# Nanobody mutations against a ribonuclease P protein

The target is the ribonuclease P protein component from Candidatus Uhrbacteria.

Target sequence: MLTRPQRLVREEDFTRVYRRGRQARGGWLTLRVGPGLRGQTRFGIVVPNAVVARAVNRNRIRRQLRALIAHEFSTFPNGFDCIFQVHASPPRTMAEIKAEFMQVREKLNRHS

Starting nanobody, numbered sequentially rather than by an antibody scheme: EVQLVESGGGLVQAGGSLRLSCVASGITSSDNIMAWYRQPPGNERDWVATIQGGRTNYADSVKGRFTVSRDNAKNTLYLQMNSLEPEDTATYYCWDLNAAIWGQGTLVTVSS

All structures and binding outcomes here are computed, not measured.

## 1. N to D at position 98

The binder bearing N to D at position 98, in CDR3, is predicted to engage the target less tightly than the parent sequence does. N98 hydrogen-bonds to target R22. Aspartate might seem a natural partner for that arginine, but the mutant has no reliable pose, so the loss is unexplained. N98 stays.

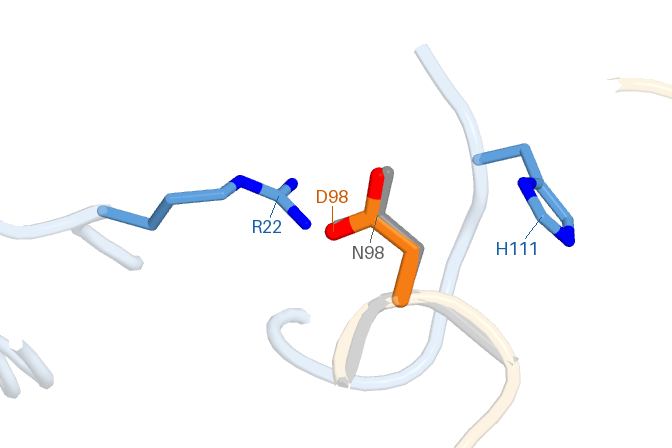
N to D at position 98, overlaid on the parent pose, with the old side chain gray, the new one orange and target R22 and H111 blue. Only one of the repeated predictions is pictured each time, with dashes for its possible hydrogen bonds; the text goes by what most predictions agree on, which may be fewer bonds.

## 2. I to F at position 33

The mutant with I to F at position 33, in CDR1, behaves as a compromised binder in the prediction. I33 rests against target G34, P35 and F80. Phenylalanine is also hydrophobic, yet gives no dependable placement, perhaps because its ring fits this patch poorly. I33 is retained.

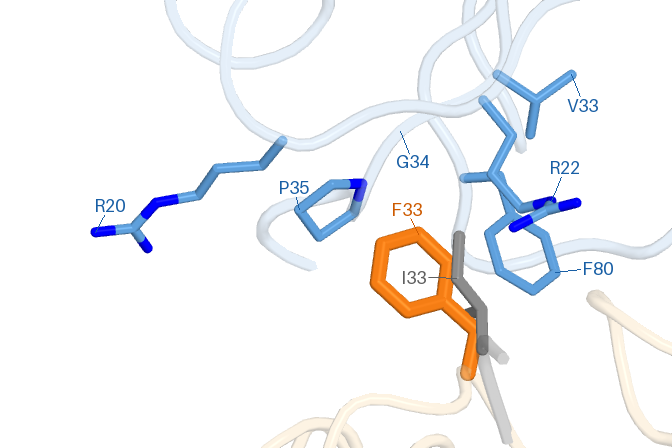
I to F at position 33, with target R20, R22, V33, G34, P35 and F80.

## 3. T to L at position 50

Should the binder carry T to L at position 50, in CDR2, its predicted affinity holds about steady. Threonine only grazes target P35 and G79, whereas leucine packs against both. The added contact brings no clear benefit, and T50 stays.

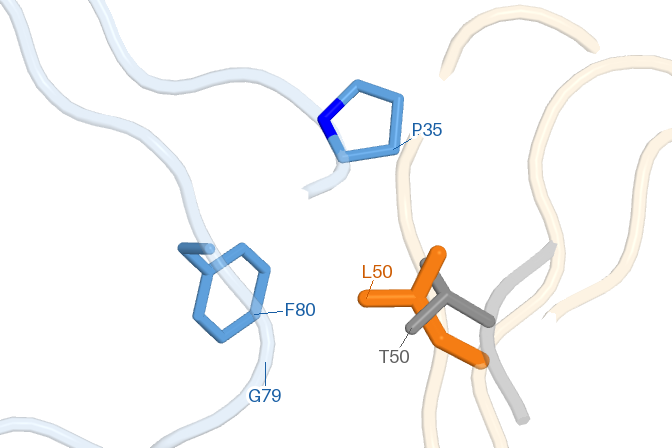
T to L at position 50, with target P35, G79 and F80.

## 4. N to W at position 98

For N to W at position 98, computed binding worsens. A bulky indole replaces the small amide that hydrogen-bonds to target R22, and the complex becomes uncertain. The site may prefer a compact polar group. The mutation is dropped.

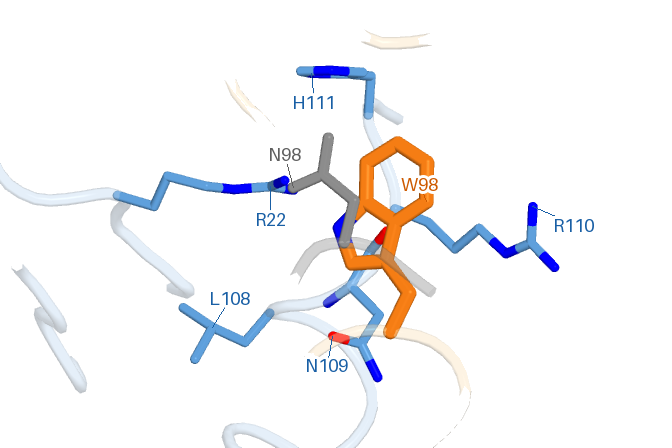
N to W at position 98, with target R22 and L108 through H111.

## 5. I to R at position 27

With I to R at position 27, in CDR1, modelled binding is essentially unchanged from the parent sequence. Either side chain merely brushes target H111. Elsewhere, binder N98 gains a hydrogen bond to H111, while binder Q52 stops packing against target R20. These shifts may offset each other, and I27 is kept.

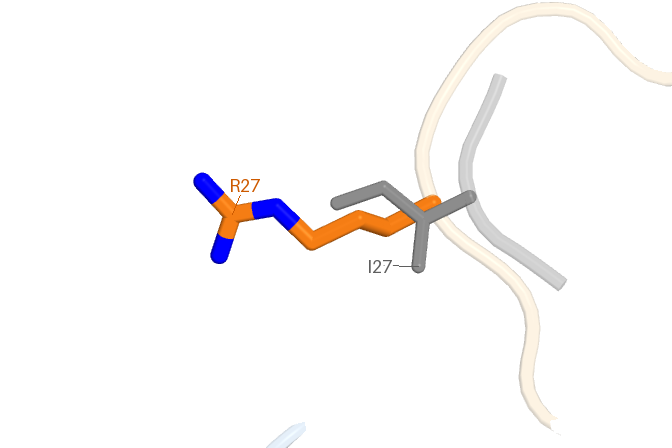
I to R at position 27, with no target residue close enough to draw.

## 6. L to G at position 97

The binder bearing L to G at position 97, in CDR3, is expected to hold the target less tightly than the parent sequence does. L97 lies against target V33. Glycine removes that hydrophobic side chain and may loosen the loop, and no convincing pose emerges. L97 stays.

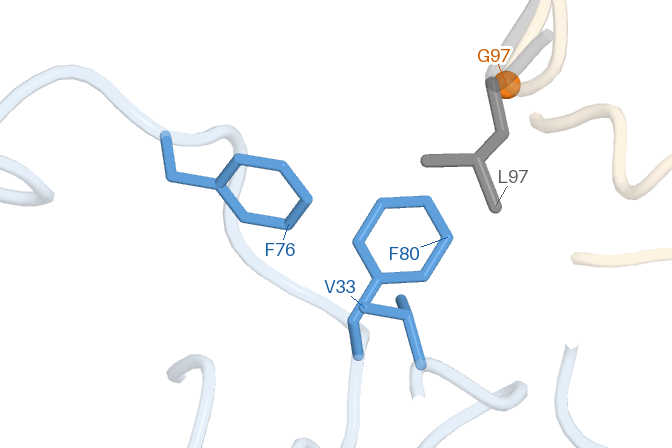
L to G at position 97, overlaid on the parent pose, with target V33, F76 and F80.

## 7. Q to D at position 52

The mutant with Q to D at position 52, in CDR2, is modelled as a weaker binder. Q52 packs against target R20 and hydrogen-bonds to its backbone. The mutant's contacts are uncertain, but aspartate is shorter and cannot donate a hydrogen bond, which may outweigh any attraction to the arginine. Q52 is retained.

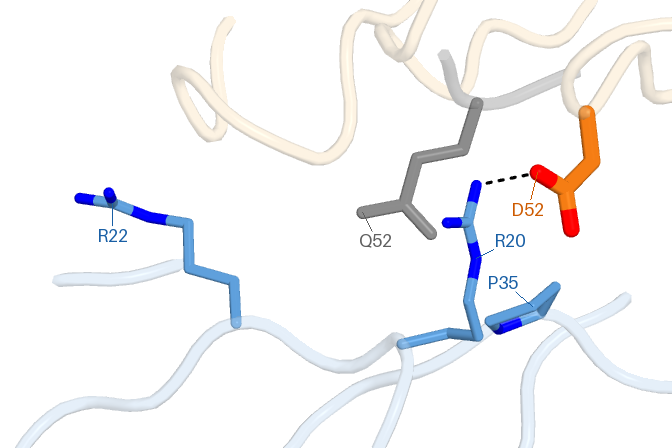
Q to D at position 52, with target R20, R22 and P35.

## 8. N to Q at position 57

Should the binder carry N to Q at position 57, in CDR2, its predicted affinity falls. N57 lightly touches target P35, G36 and L37. Glutamine keeps the amide but extends its reach, and the binder is no longer placed reliably, so length may matter here. N57 stays.

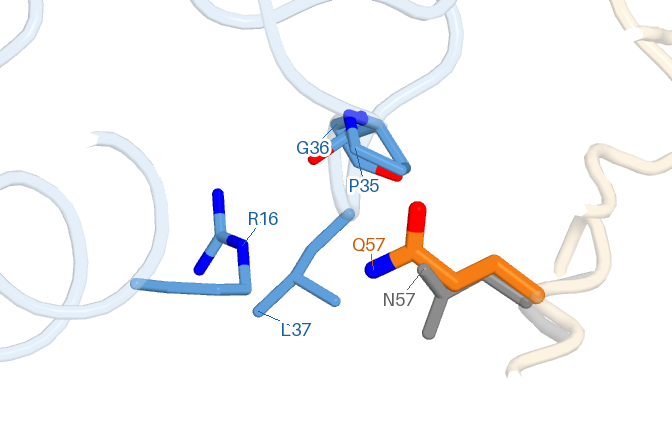
N to Q at position 57, overlaid on the parent pose, with target R16, P35, G36 and L37.

## 9. L to Q at position 97

For L to Q at position 97, modelled binding worsens. A polar amide replaces the leucine beside target V33, leaving no well-defined complex. Together with the glycine result, this suggests a need for hydrophobic bulk. The mutation is set aside.

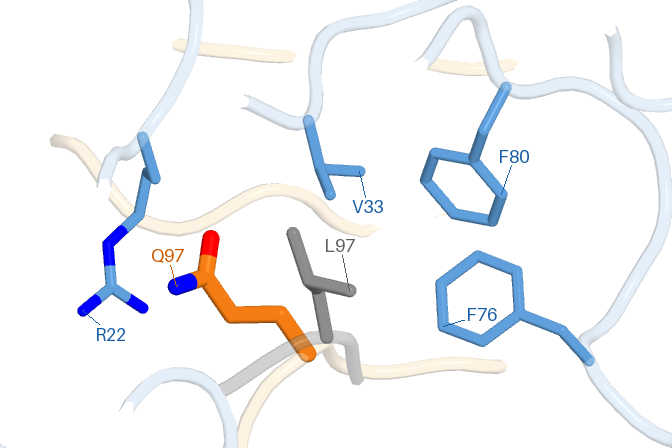
L to Q at position 97, overlaid on the parent pose, with target R22, V33, F76 and F80.

## 10. R to K at position 55

With R to K at position 55, in CDR2, predicted binding deteriorates relative to the parent sequence. R55 packs against target R20 despite their like charges, while the mutant has no trustworthy pose. Lysine plausibly keeps the repulsion and gives up arginine's flat packing surface. R55 remains.

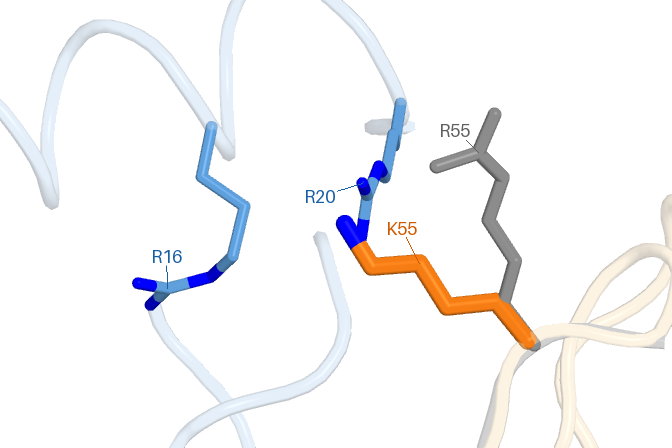
R to K at position 55, overlaid on the parent pose, with target R16 and R20.

## 11. I to V at position 33

The binder bearing I to V at position 33 is computed to engage the target less tightly than the parent sequence does. Its placement is uncertain. Valine is one carbon smaller and may fall short of the surface that isoleucine covers on target G34, P35 and F80. Since phenylalanine also loses, shape seems to matter as well as hydrophobicity. I33 stays.

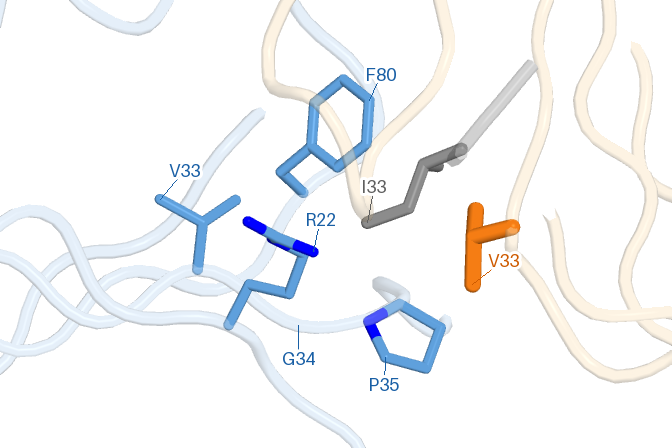
I to V at position 33, with target R22, V33, G34, P35 and F80.

## 12. N to L at position 57

The mutant with N to L at position 57 is predicted to be a poorer binder. Leucine replaces the amide skimming target P35, G36 and L37, and no clear binding arrangement results. With glutamine also unfavorable, this stretch may suit a partner that is both short and polar. N57 is kept.

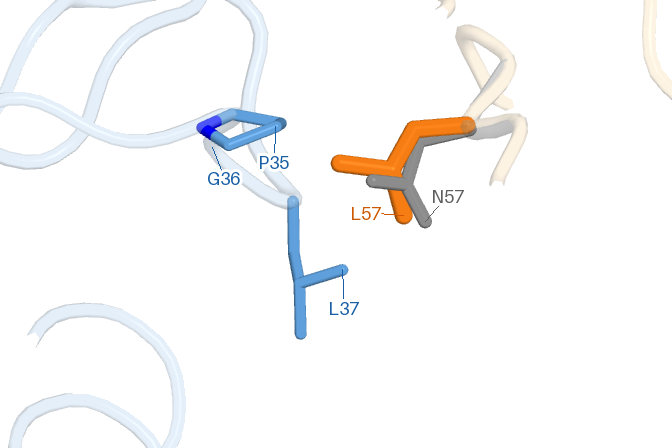
N to L at position 57, overlaid on the parent pose, with target P35, G36 and L37.

## 13. R to W at position 55

Should the binder carry R to W at position 55, its predicted affinity rises. Tryptophan preserves the packing against target R20 without the like charge, and a flat neutral ring probably suits the arginine better. Binder Q52 also gains packing against target P35, and binder N57 gains a hydrogen bond to the backbone of target L37. This mutant becomes the parent sequence.

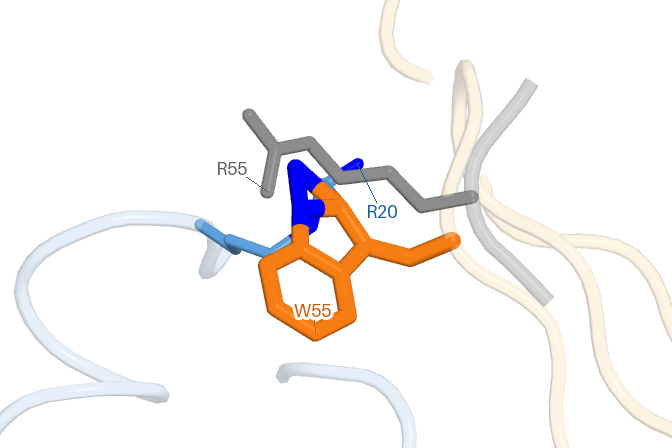
R to W at position 55, with target R20.

## 14. D to T at position 31

For D to T at position 31, in CDR1, computed binding worsens. Neither residue makes a persistent target contact, but binder L97 loses its packing against target F76. The effect may be indirect, through loop shape or the loss of negative charge near a basic surface. D31 stays.

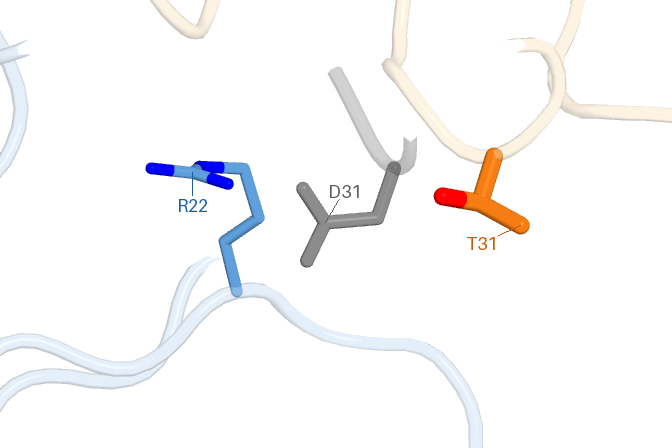
D to T at position 31, with target R22.

## 15. I to V at position 27

With I to V at position 27, predicted binding stays about level with the parent sequence. Neither side chain touches the target consistently, which fits the earlier tolerance of arginine here. The mutation is not carried forward.

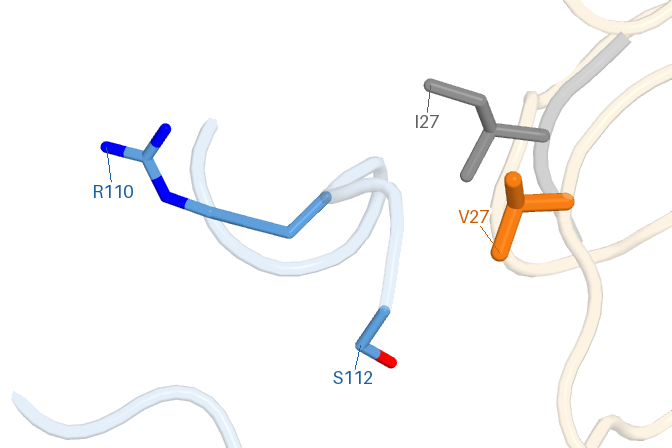
I to V at position 27, with target R110 and S112.

## 16. I to K at position 33

The binder bearing I to K at position 33 is predicted to engage the target far less tightly than the parent sequence does. No credible pose remains. Lysine would put a charge where isoleucine meets the nonpolar surface of target G34, P35 and F80, and burying it there is probably costly. I33 is retained.

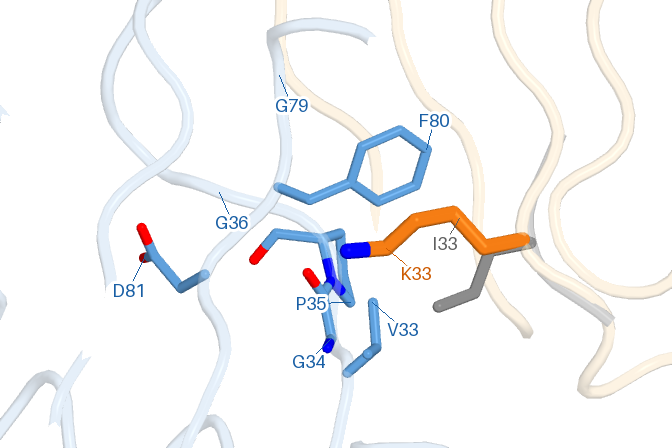
I to K at position 33, overlaid on the parent pose, with target V33 through G36 and G79 through D81.

## 17. G to D at position 54

The mutant with G to D at position 54, in CDR2, behaves as an improved binder in the prediction. Neither residue holds a lasting target contact, so direct contacts do not explain the gain. Longer-range attraction to the target's arginines or a stiffer loop could contribute. D54 joins W55 in the parent sequence.

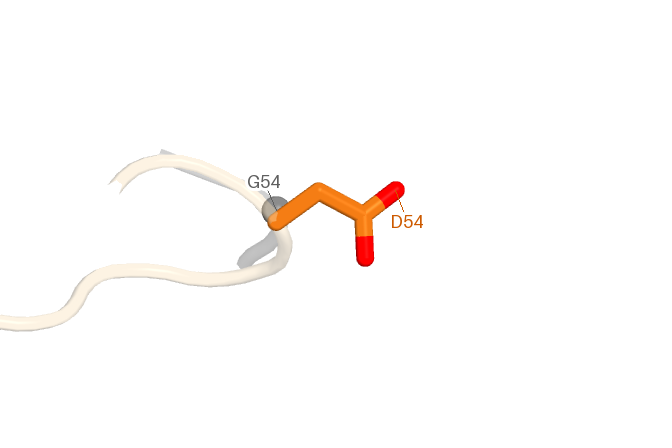
G to D at position 54, with no target residue near enough to show.

## 18. N to D at position 98

Should the binder now carry N to D at position 98, its predicted affinity rises. The hydrogen bond to target R22 becomes a salt bridge. D98 also packs against target R110 and H111 and forms backbone-to-backbone hydrogen bonds with them, although binder Q52 loses its packing against target R20. The mutation is kept.

The same mutation is unfavorable in the starting sequence, which lacks D54 and W55. Those residues may settle the binder into a pose where aspartate can pair with R22, though their separate roles in this reversal are untested.

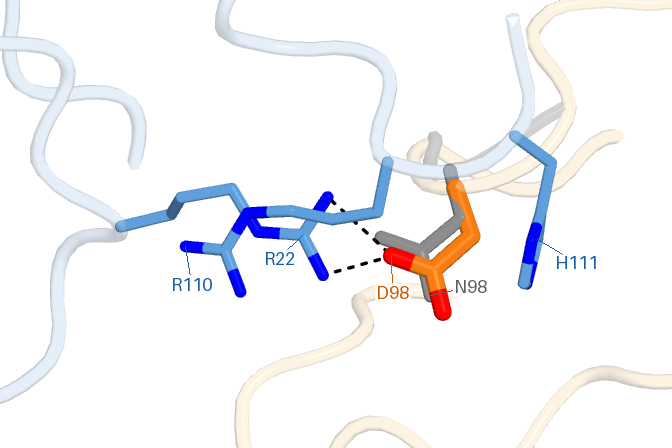
N to D at position 98, with target R22, R110 and H111.

## The resulting design

The best design combines G to D at position 54, R to W at position 55 and N to D at position 98. Its predicted binding is far better than that of the starting nanobody, and its interface is modelled with moderate confidence.

Final sequence: EVQLVESGGGLVQAGGSLRLSCVASGITSSDNIMAWYRQPPGNERDWVATIQGDWTNYADSVKGRFTVSRDNAKNTLYLQMNSLEPEDTATYYCWDLDAAIWGQGTLVTVSS

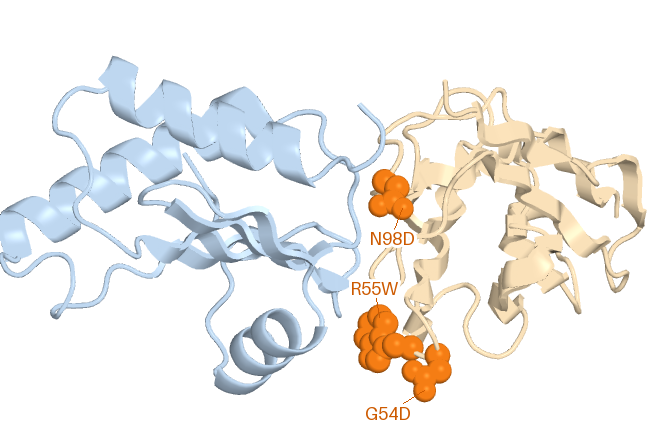
The whole final complex, with the target pale blue, the binder pale orange and the changed side chains D54, W55 and D98 as orange spheres.

## What this target wants from a binder

The predictions favor a closely fitted hydrophobic center. Binder I33 covers target G34, P35 and F80, while binder L97 meets target V33 and F76. Binder aromatics Y37, W47, W95 and W102 line the target stretch from F76 to F80, although no mutation tests them.

Around that center, the target's arginines favor acidic or neutral aromatic partners. In the final model, binder D98 forms a salt bridge with target R22, binder D31 with target R22 and R110, and binder D54 with target R20, a contact not seen when D54 first enters. Binder W55 lies against target R16, R20 and P35. Amides of a particular length suit the target's backbone, with binder Q52 hydrogen-bonding at target R20 and binder N57 at target G36 and L37.

The predictions disfavor resizing binder position 33 and, above all, placing lysine there. They also argue against glycine or glutamine at 97, lysine at 55, tryptophan at 98, threonine at 31, and glutamine or leucine at 57. Added negative charge does not help everywhere, as position 52 shows, and the changes tried at 27 and 50 make little difference. A chemically sensible mutation such as aspartate at 98 can be worth retesting once other parts of the interface have changed.